The starting design was an antibody Fv modelled against NADH dehydrogenase [ubiquinone] 1 alpha subcomplex subunit 2, with its binding loops spread across the target's strands and reaching the neighbouring helices. Nothing was measured in a laboratory: every structure and outcome was a computed prediction. Residues were numbered sequentially along each chain, not by an antibody convention.

Target sequence: MAASKAAAKFGAHLKELRLHLCQKSSESAGVREFITKHYPSLKASNPTLPVLIRECSGVQPKLYARYAFGKESHVPLAGMTADQVLAAVGQIAQKTV

Starting design: VH: QVELVQSGAEVKKPGESLKISCKGSGYTFTKDTFGWVRQAPGKGLEWMGEINLDYGHTEYSPSFQGQVTISADKSISTAYLQWSSLKASDTAMYYCARELGDTYALGYWGQGTLVTVSS VL: DIALTQPASVSGSPGQSITISCTGTSSKFIGFTFVSWYQQHPGKAPKLMIYEVRRRPSGVSNRFSGSKSGNTASLTISGLQAEDEADYYCSSYIVIVDVMVFGGGTKLTVL

Structure prediction before any mutation:
């Protein structure tokens, strides 16, 4: 994977992203780093896309996507690096449903 | 308690059509995805596809796309697996199964429907 | 494209621990992510033993545990008992294409 560049602009089929994480656990470390390192540019490229960040003690980190017609998908993020989290976001956000 | 009851065993000839069913009951969760899994005699499990009753979307394994039709009747909590023209190679046990919550895992299984296709 | 490889058979003695591997080909980021394990006794429907890599459904003994490292998932059965003799299948749901795959199955023999 090449170094991160400008964040992708997602299509209108994607209605919402939700990101669950723990504030302290090692399993969520990559998600926390993604939020500081990559999320600002992702949000700037997708200013009208709702992105919900939810912190709960002890929760396993997960990414949820809601698409048109009520379709949803989710993926676990535990143990991922920030770059892996960014790649997972790109893949699930751009999934054809 | 969640229960999946499948239609009874079938003995068919090549070229005949068939529709088997799986009726669910006793559940209280909101997501309702039914999957179909084939097991040929002495062989392993093969995922055929699924249907989500909440929005009606179907997904098929590439190996079974175009070979079967998966459908459902939400009003009676029933999923169906249908062939337009059976082949001898369709002889197998067919299980229906339901997802455990939104885990992408098959938590609940029917008893199976044995389909035998022979000349 | 995506296949899950399991050993054809494994064996162990009562009281021992055994591990069954499940190795898949995946993309670097969302491939092999939702792993589950199923136990099947002869003539019976499969039973879910492990989901989401390491979680146990209600009613499944804590002798069954799951783990994953890279593209290899493992089911470990500790304190092996005669009733554990069965076929075991790993499975993964490939979210990006909405396809579930099963491994070829592993016959566990308790000697």
């Amino acid at each position: 994977m090449a170094a991160s560049k400008a964040a992708a602009k997602f299509g209108a089929h994607l209605k919402e992203l939700r990101l669950h994480l723990c504030q302290k656990s090692s399993e969520s470390a990559g998600v926390r780093e993604f939020i500081t390192k990559h999320y600002p540019s992702l949000k700037a490229s997708n200013p009208t896309l709702p992105v919900l960040i939810r912190e709960c003690s002890g929760v396993q980190p997960k990414l949820y996507a809601r698409y048109a017609f009520g379709k949803e998908s989710h993926v676990p993020l535990a143990g991922m690096t920030a770059d892996q989290v960014l790649a997972a976001v790109g893949q699930i956000a751009q999934k054809t449903v | 308690q969640v229960e999946l009851v499948q239609s009874g065993a079938e003995v068919k000839k090549p070229g005949e059509s068939l529709k088997i069913s799986c009726k669910g009951s006793g559940y209280t969760f909101t997501k309702d995805t039914f999957g179909w899994v084939r097991q040929a005699p002495g062989k392993g499990l093969e995922w055929m596809g699924e249907i989500n009753l909440d929005y009606g979307h179907t997904e098929y394994s590439p190996s079974f796309q175009g070979q079967v039709t998966i459908s459902a009747d939400k009003s009676i909590s029933t999923a169906y697996l249908q062939w337009s023209s059976l082949k001898a190679s369709d002889t197998a046990m067919y299980y229906c199964a339901r997802e455990l919550g939104d885990t992408y895992a098959l938590g609940y299984w029917g008893q199976g429907t044995l389909v035998t296709v022979s000349s | 494209d995506i296949a899950l490889t399991q050993p054809a058979s494994v064996s162990g003695s009562p009281g021992q621990s055994i591990t069954i591997s499940c190795t898949g080909t995946s993309s670097k980021f969302i491939g092999f992510t939702f792993v589950s394990w199923y136990q099947q006794h002869p003539g019976k429907a499969p039973k879910l033993m492990i989901y989401e890599v390491r979680r146990r459904p209600s009613g499944v003994s804590n002798r069954f545990s799951g783990s994953k490292s890279g593209n290899t998932a493992s089911l470990t059965i500790s304190g092996l008992q005669a009733e554990d003799e069965a076929d075991y299948y790993c499975s993964s749901y490939i979210v990006i294409v909405d396809v579930m795959v099963f491994g070829g199955g592993t016959k566990l023999t308790v000697l």

At the centre of the site lay target His74, Val75 and Pro76. Heavy Asp102 and Tyr104 both hydrogen-bonded to and rested against His74, light Phe34 lay along the whole stretch, and light Ile30 and Thr33 touched Val75 and Pro76, respectively. Salt bridges surrounded this patch, joining heavy Glu59 to target Lys71, light Asp98 to target Lys71 and Lys95, light Glu52 to target Lys62, and light Arg54 to target Glu27. This Fv was the initial working design, the reference for each variant until a better one replaced it.

After heavy Tyr104Phe, the predicted interface was far less stable. The tyrosine had lain against target His74 and hydrogen-bonded to its backbone, whereas the variant could not be placed reliably. Phenylalanine kept the ring and lacked only the hydroxyl, which suggested that this hydrogen bond helped anchor the loop.

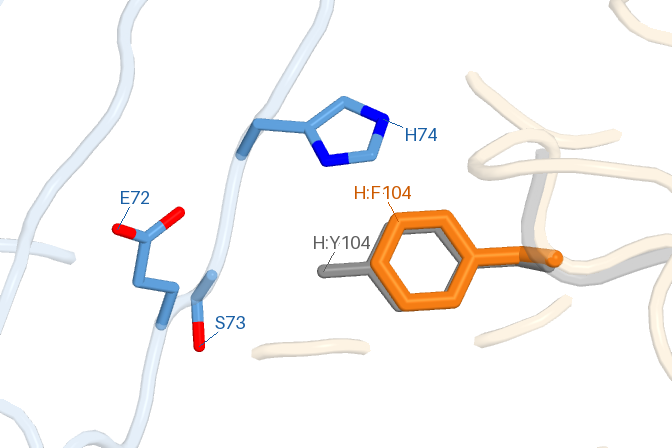
Heavy Tyr104Phe laid onto the working design's pose, with the old side chain in gray, the new one in orange and target Glu72, Ser73 and His74 in blue. Only one of the repeated predictions is pictured each time, with dashes for its possible hydrogen bonds; the text counts only contacts that most of the models share.

As a result of heavy Tyr104Ser, much of the predicted affinity was lost, and no dependable binding mode emerged. Serine offered a hydroxyl, but probably on too short a side chain to reach the backbone of target His74. The position appeared to need ring and hydroxyl together.

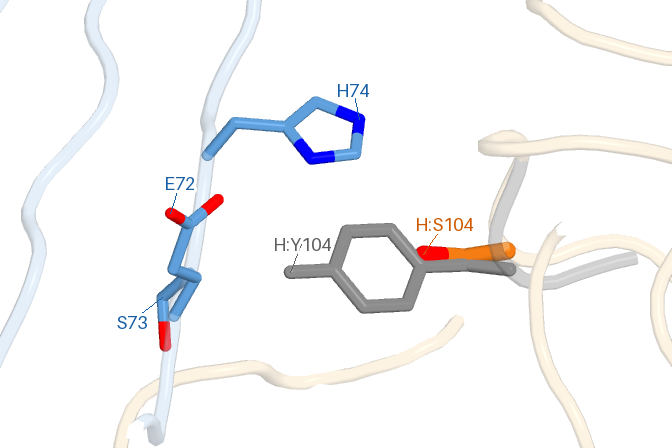
Heavy Tyr104Ser superimposed on the working design's pose, beside target Glu72, Ser73 and His74.

For modelled binding, light Phe29Ile/Thr33Phe/Ile96Gly/Asp98Glu was severely detrimental. The first three positions had touched target Gln84, Pro76 and Gln91, respectively, and the aspartate had paired with Lys71 and Lys95. Glycine removed a packing side chain and glutamate moved a charge outward, but with the variant's placement uncertain, no single substitution could be blamed.

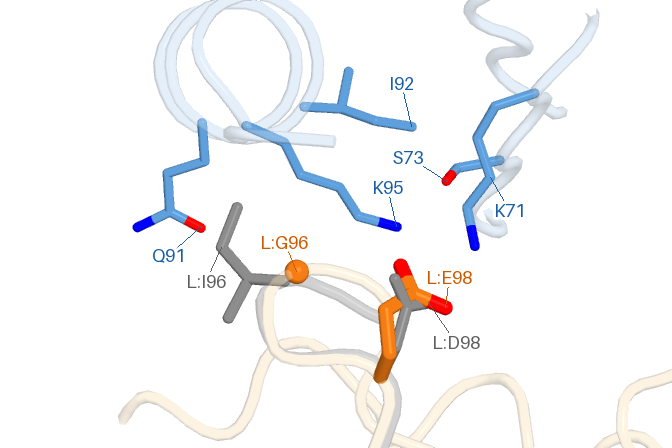
Light Asp98Glu and Ile96Gly laid onto the working design's pose, near target Lys71, Gln91 and Lys95.

Heavy His57Phe/Gly101Glu with light Thr33Asn/Val97Ile boosted predicted affinity. Heavy His57 had only grazed target Lys71, while phenylalanine lay against both Phe69 and Lys71. Light Asn33 kept the contact with target Pro76 and added a hydrogen bond to its backbone. The other two positions made no lasting target contact before or after. Nearby, heavy Asp102 settled against target Tyr64, and light Glu52 against Pro76. All four substitutions entered the working design, although this comparison could not divide the credit.

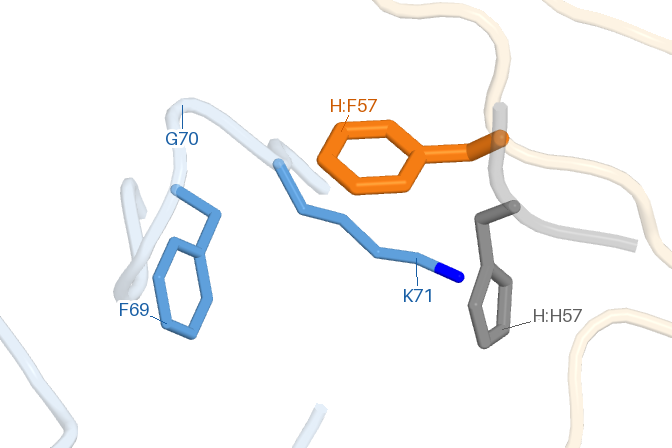
Heavy His57Phe beside target Phe69, Gly70 and Lys71.

Heavy Tyr55Arg with light Asn33Asp/Glu52Asp/Asp98Asn was predicted to make the Fv bind far worse, and no credible complex was obtained. Arginine replaced a ring that had rested on target Gly70, light position 33 lost its side-chain hydrogen-bond donor, the acid facing target Lys62 was shortened, and the acid between Lys71 and Lys95 was neutralised. Any of these could have mattered.

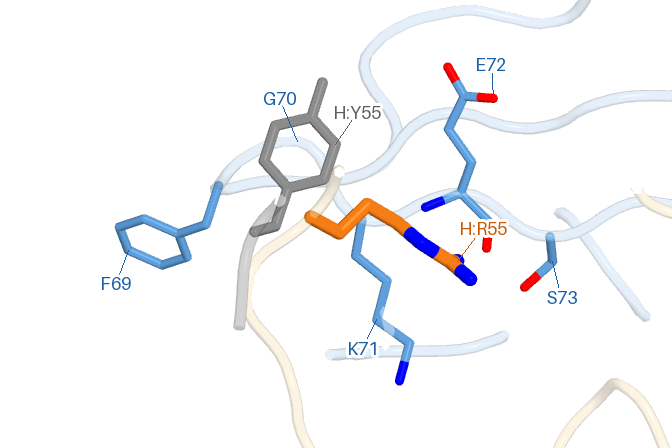
Heavy Tyr55Arg superimposed on the working design's pose, with target Phe69 through Ser73.

The modelled interface after the reversion light Asn33Thr was less stable. Threonine still touched target Pro76 but no longer bonded to its backbone, and heavy Asp102 lost its hold on target Tyr64. New contacts from light Ile30 to target Gln91 and light Arg54 to target Glu27 did not compensate. This isolated asparagine as a contributor, probably because its amide reached a backbone carbonyl that the shorter threonine could not.

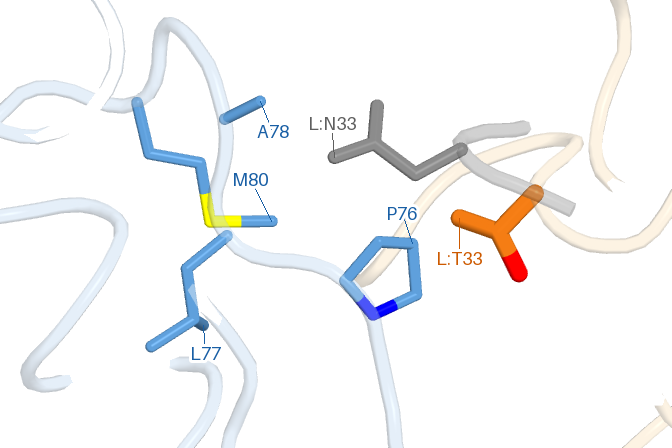
Light Asn33Thr near target Pro76, Leu77, Ala78 and Met80.

With heavy Tyr55Thr/Phe57Val/Glu59Gln and light Glu52Ser, computed affinity fell steeply. The original aromatic rings had covered target Phe69 through Lys71, and the glutamates had paired with Lys71 and Lys62. The variant had no well-defined position on the target, plausibly because packing surface and complementary charge were removed together.

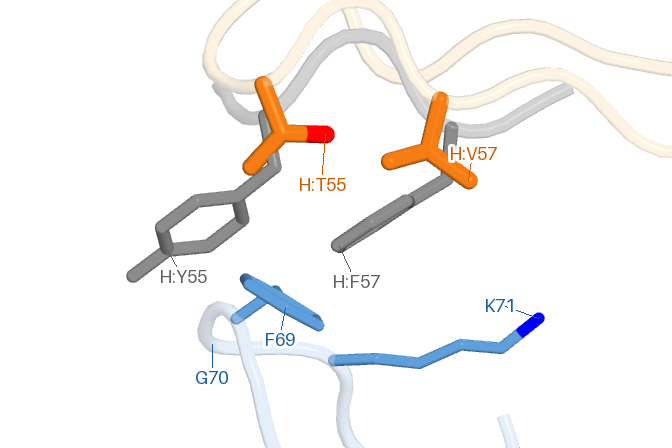
Heavy Phe57Val and Tyr55Thr laid onto the working design's pose, beside target Phe69, Gly70 and Lys71.

For predicted binding, heavy Asp102Glu with light Phe34Ile/Glu52Tyr/Val95Leu was roughly neutral. Light Tyr52 lay against target Lys62 without the former salt bridge, while heavy Glu102 formed one to that lysine. Similarly, light Ile34 gave up contact with target Val75 as light Leu95 acquired it. These exchanges may have cancelled out, and the variant was not carried forward.

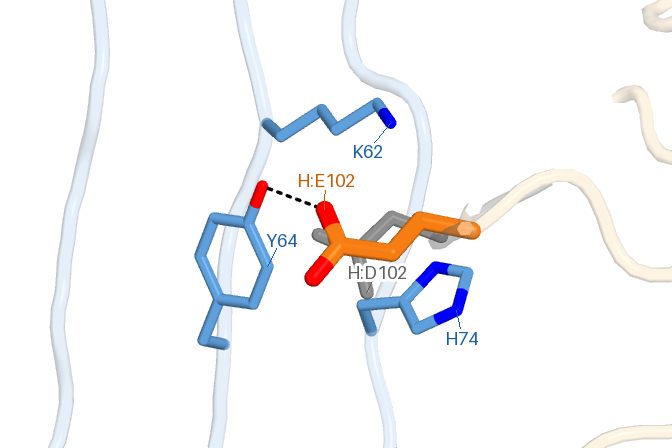
Heavy Asp102Glu with target Lys62, Tyr64 and His74.

Heavy Asp32Tyr was expected to make the Fv bind better, and it joined the working design. Neither residue held a steady contact with the target, so the effect was presumably indirect. Heavy Asp102 gained a salt bridge to target Lys62 while losing its backbone hydrogen bond to His74, and heavy Tyr55 and Phe57 gained contacts with target Lys71 and Val97, respectively. The loops may have shifted, although the contacts did not reveal how.

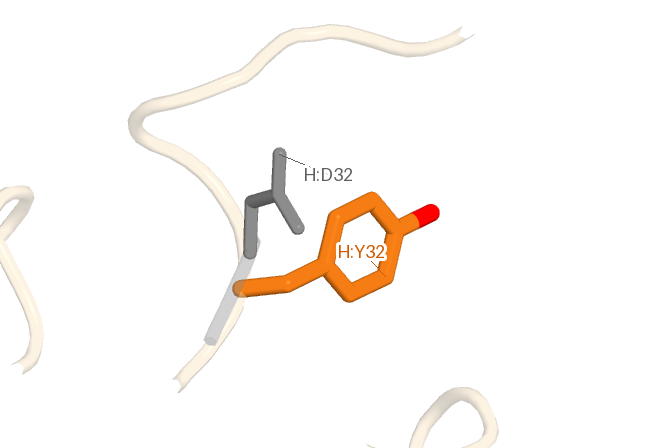
Heavy Asp32Tyr, with no target residue close enough to be drawn.

Light Phe32Gly severely compromised predicted affinity and left the Fv without a reliable placement. The phenylalanine had not consistently touched the target, so direct contacts did not explain the result. Its ring may have supported the loop carrying light Ile30 and Asn33, which a flexible glycine could have loosened.

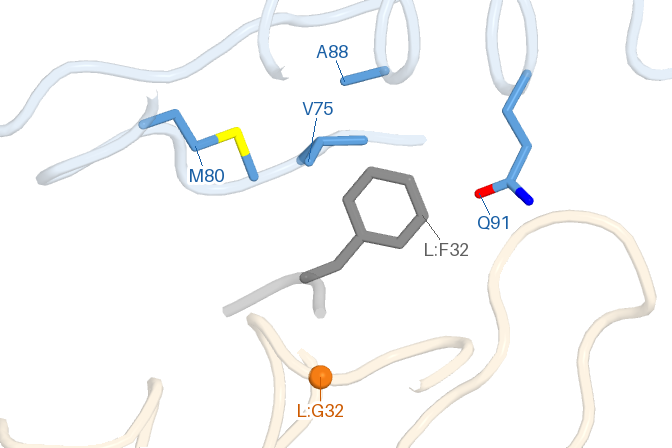
Light Phe32Gly superimposed on the working design's pose, with target Val75, Met80, Ala88 and Gln91.

After light Phe34Thr, the predicted interface was more stable, and the substitution was kept. Phenylalanine had touched target Val75 and Pro76, whereas threonine touched only Pro76, so no added contact accounted for the gain. A small polar side chain may simply have fitted more comfortably beside the target strand.

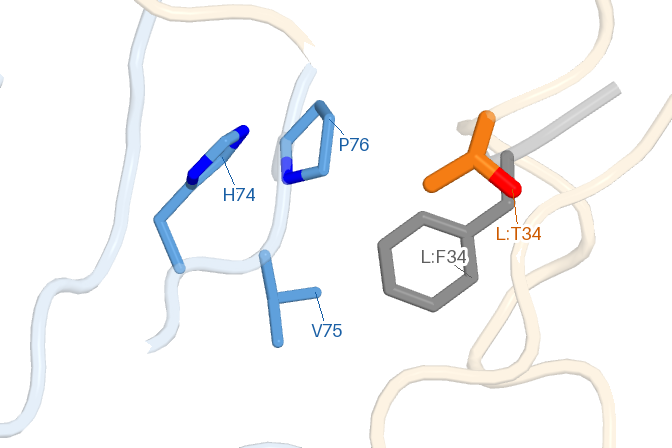
Light Phe34Thr beside target His74, Val75 and Pro76.

As a result of heavy Tyr55Ala/Asp102Ser with light Arg55Pro/Asp98Tyr, a large share of expected affinity was lost, and the binding mode became uncertain. The aspartates had engaged target Lys62, Tyr64, Lys71 and Lys95, heavy Tyr55 had rested on Gly70 and Glu72, and light Arg55 on Gln60. Any relief from removing that arginine's positive charge near Lys62 was outweighed, perhaps by the missing acids or by proline's constraint on the backbone.

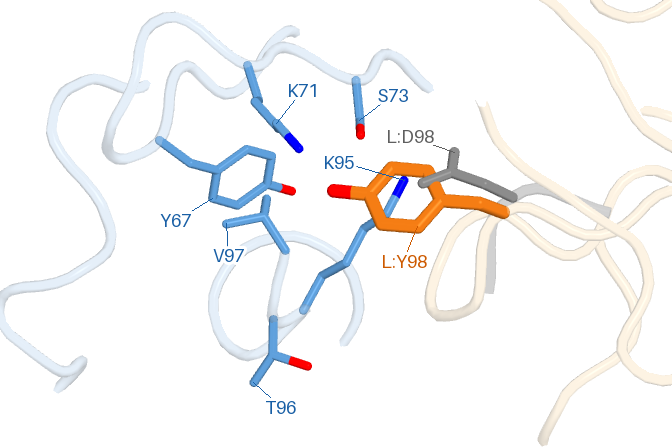
Light Asp98Tyr with target Tyr67, Lys71, Ser73 and Lys95.

For computed binding, heavy Glu101Gly with light Asn33Thr/Thr34Tyr/Ile97Val was strongly detrimental. Light Tyr34 spread over target Lys62 and His74 through Pro76 and hydrogen-bonded to His74. However, light position 33 lost its bonds to the backbone of target Pro76 and Ala78, and heavy Asp102 exchanged its polar contacts with Lys62 and Tyr64 for a backbone bond to His74. The other two positions still made no steady target contact. The large ring may have displaced better interactions than it supplied, although the reversion at light position 33 probably contributed too.

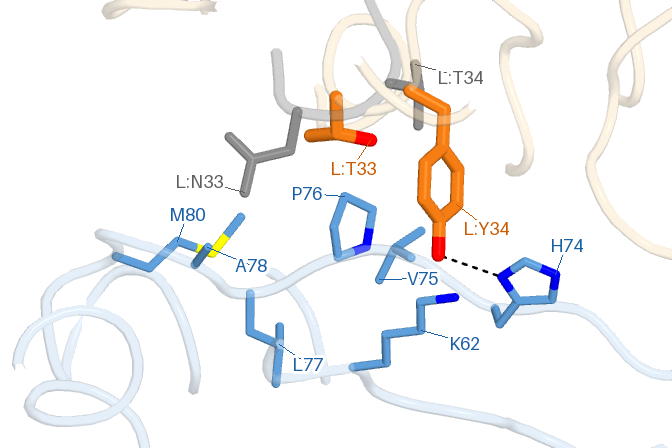
Light Thr34Tyr and Asn33Thr with target Lys62 and His74 through Ala78.

Heavy Tyr55Ser largely spared predicted affinity and was not adopted. Serine gave up the ring's contacts with target Gly70 and Glu72, while heavy Phe57 came to rest on target Phe69. The tyrosine's packing therefore seemed dispensable, or readily offset by its neighbour.

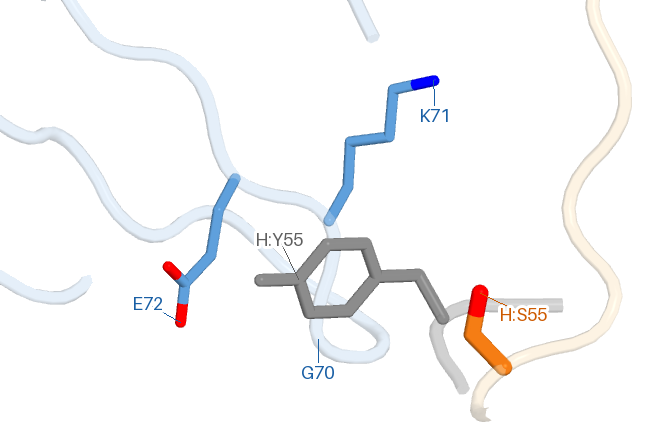
Heavy Tyr55Ser near target Gly70, Lys71 and Glu72.

Light Thr34Ile was predicted to make the Fv bind worse. Isoleucine still touched target Pro76, but light Asn33 lost both its packing and its hydrogen bond there. Heavy Asp102 also lost its salt bridge to target Lys62, while regaining a backbone bond to His74. The bulkier, nonpolar side chain plausibly crowded its neighbours away from their partners.

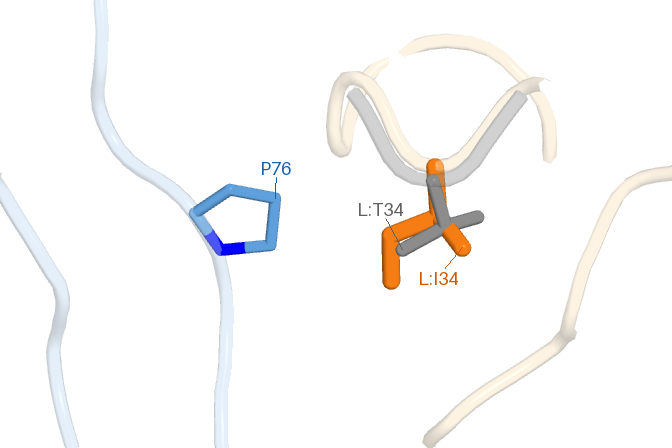
Light Thr34Ile beside target Pro76.

After the reversion heavy Phe57His, the modelled interface was about as stable as before, and the working design retained phenylalanine. Either ring lay against target Lys71. In this background a flat ring of either kind seemed sufficient, which cast doubt on phenylalanine as the source of the earlier joint gain.

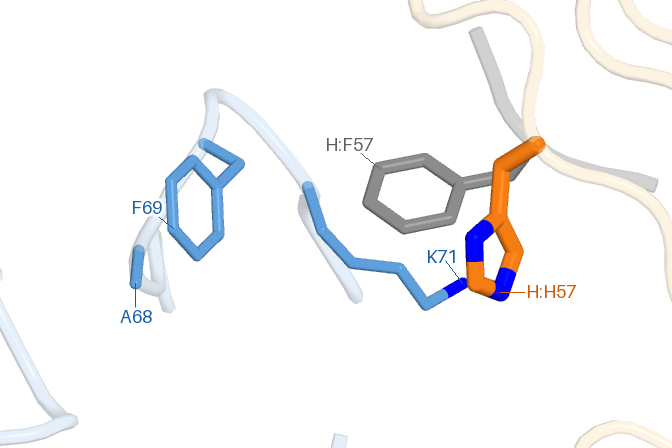
Heavy Phe57His with target Ala68, Phe69 and Lys71.

With heavy Tyr55Leu/Asp102Phe/Tyr104Leu and light Asp98Ser, predicted affinity dropped sharply, and no trustworthy complex emerged. Besides replacing the ring over target Gly70 and Glu72, these substitutions removed the acids facing Lys62, Lys71 and Lys95 and the hydroxyl directed at the His74 backbone. The mostly hydrophobic replacements presumably could not stand in for those polar interactions, though their separate effects were unresolved.

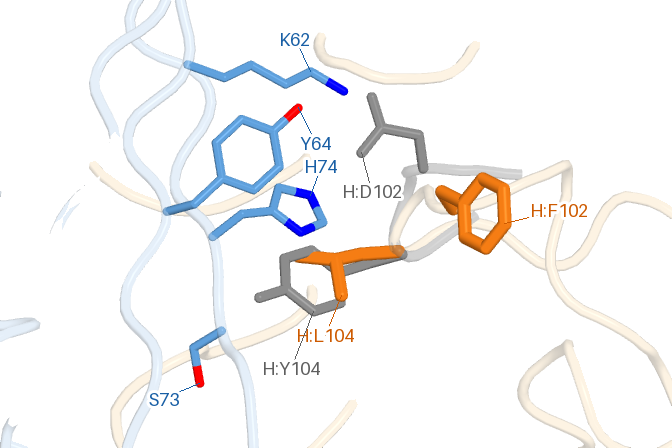
Heavy Asp102Phe and Tyr104Leu laid onto the working design's pose, near target Lys62, Tyr64, Ser73 and His74.

For modelled binding, light Asn33Arg was highly detrimental. Asparagine had nestled against target Pro76 and bonded to the backbone of Pro76 and Ala78, whereas the variant could not be positioned with confidence. Although also a hydrogen-bond donor, arginine was probably too long for this spot, and its charge may have been repelled by target Lys62.

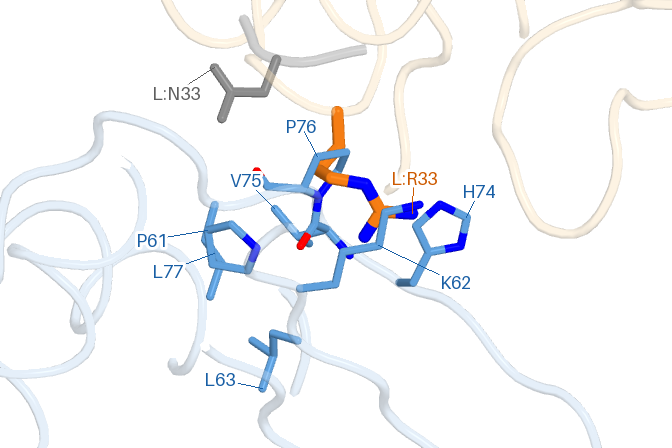
Light Asn33Arg superimposed on the working design's pose, with target Lys62 and His74 through Leu77.

The best design overall carried heavy Asp32Tyr/His57Phe/Gly101Glu and light Thr33Asn/Phe34Thr/Val97Ile. It was predicted to bind far better than the starting design, and its interface was modelled with confidence.

Final design: VH: QVELVQSGAEVKKPGESLKISCKGSGYTFTKYTFGWVRQAPGKGLEWMGEINLDYGFTEYSPSFQGQVTISADKSISTAYLQWSSLKASDTAMYYCARELEDTYALGYWGQGTLVTVSS VL: DIALTQPASVSGSPGQSITISCTGTSSKFIGFNTVSWYQQHPGKAPKLMIYEVRRRPSGVSNRFSGSKSGNTASLTISGLQAEDEADYYCSSYIVIIDVMVFGGGTKLTVL

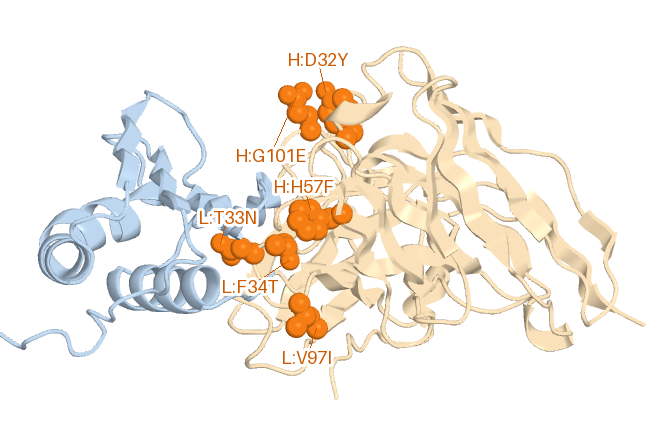
The whole final complex, with the target in pale blue, the binder in pale orange and the side chains that differ from the start as orange spheres.

Taken together, the predictions favoured a binder that hydrogen-bonded to the target backbone between His74 and Ala78. The clearest preferences were tyrosine at heavy position 104 and asparagine at light position 33, with a small polar threonine beside it at light position 34. Acids at heavy positions 59 and 102 and light positions 52 and 98 complemented target Lys62, Lys71 and Lys95, although they were changed only in combinations, and light Glu52 was replaceable in a variant where heavy Glu102 took over its lysine. Aromatic residues were favoured at position 32 of both chains despite making no steady target contact, while heavy position 55 tolerated serine and heavy position 57 histidine. The predictions argued against removing the hydroxyl or ring of heavy Tyr104, placing glycine at light position 32, putting threonine or arginine at light position 33, adding bulk at light position 34, or stripping away several lysine-facing acids at once.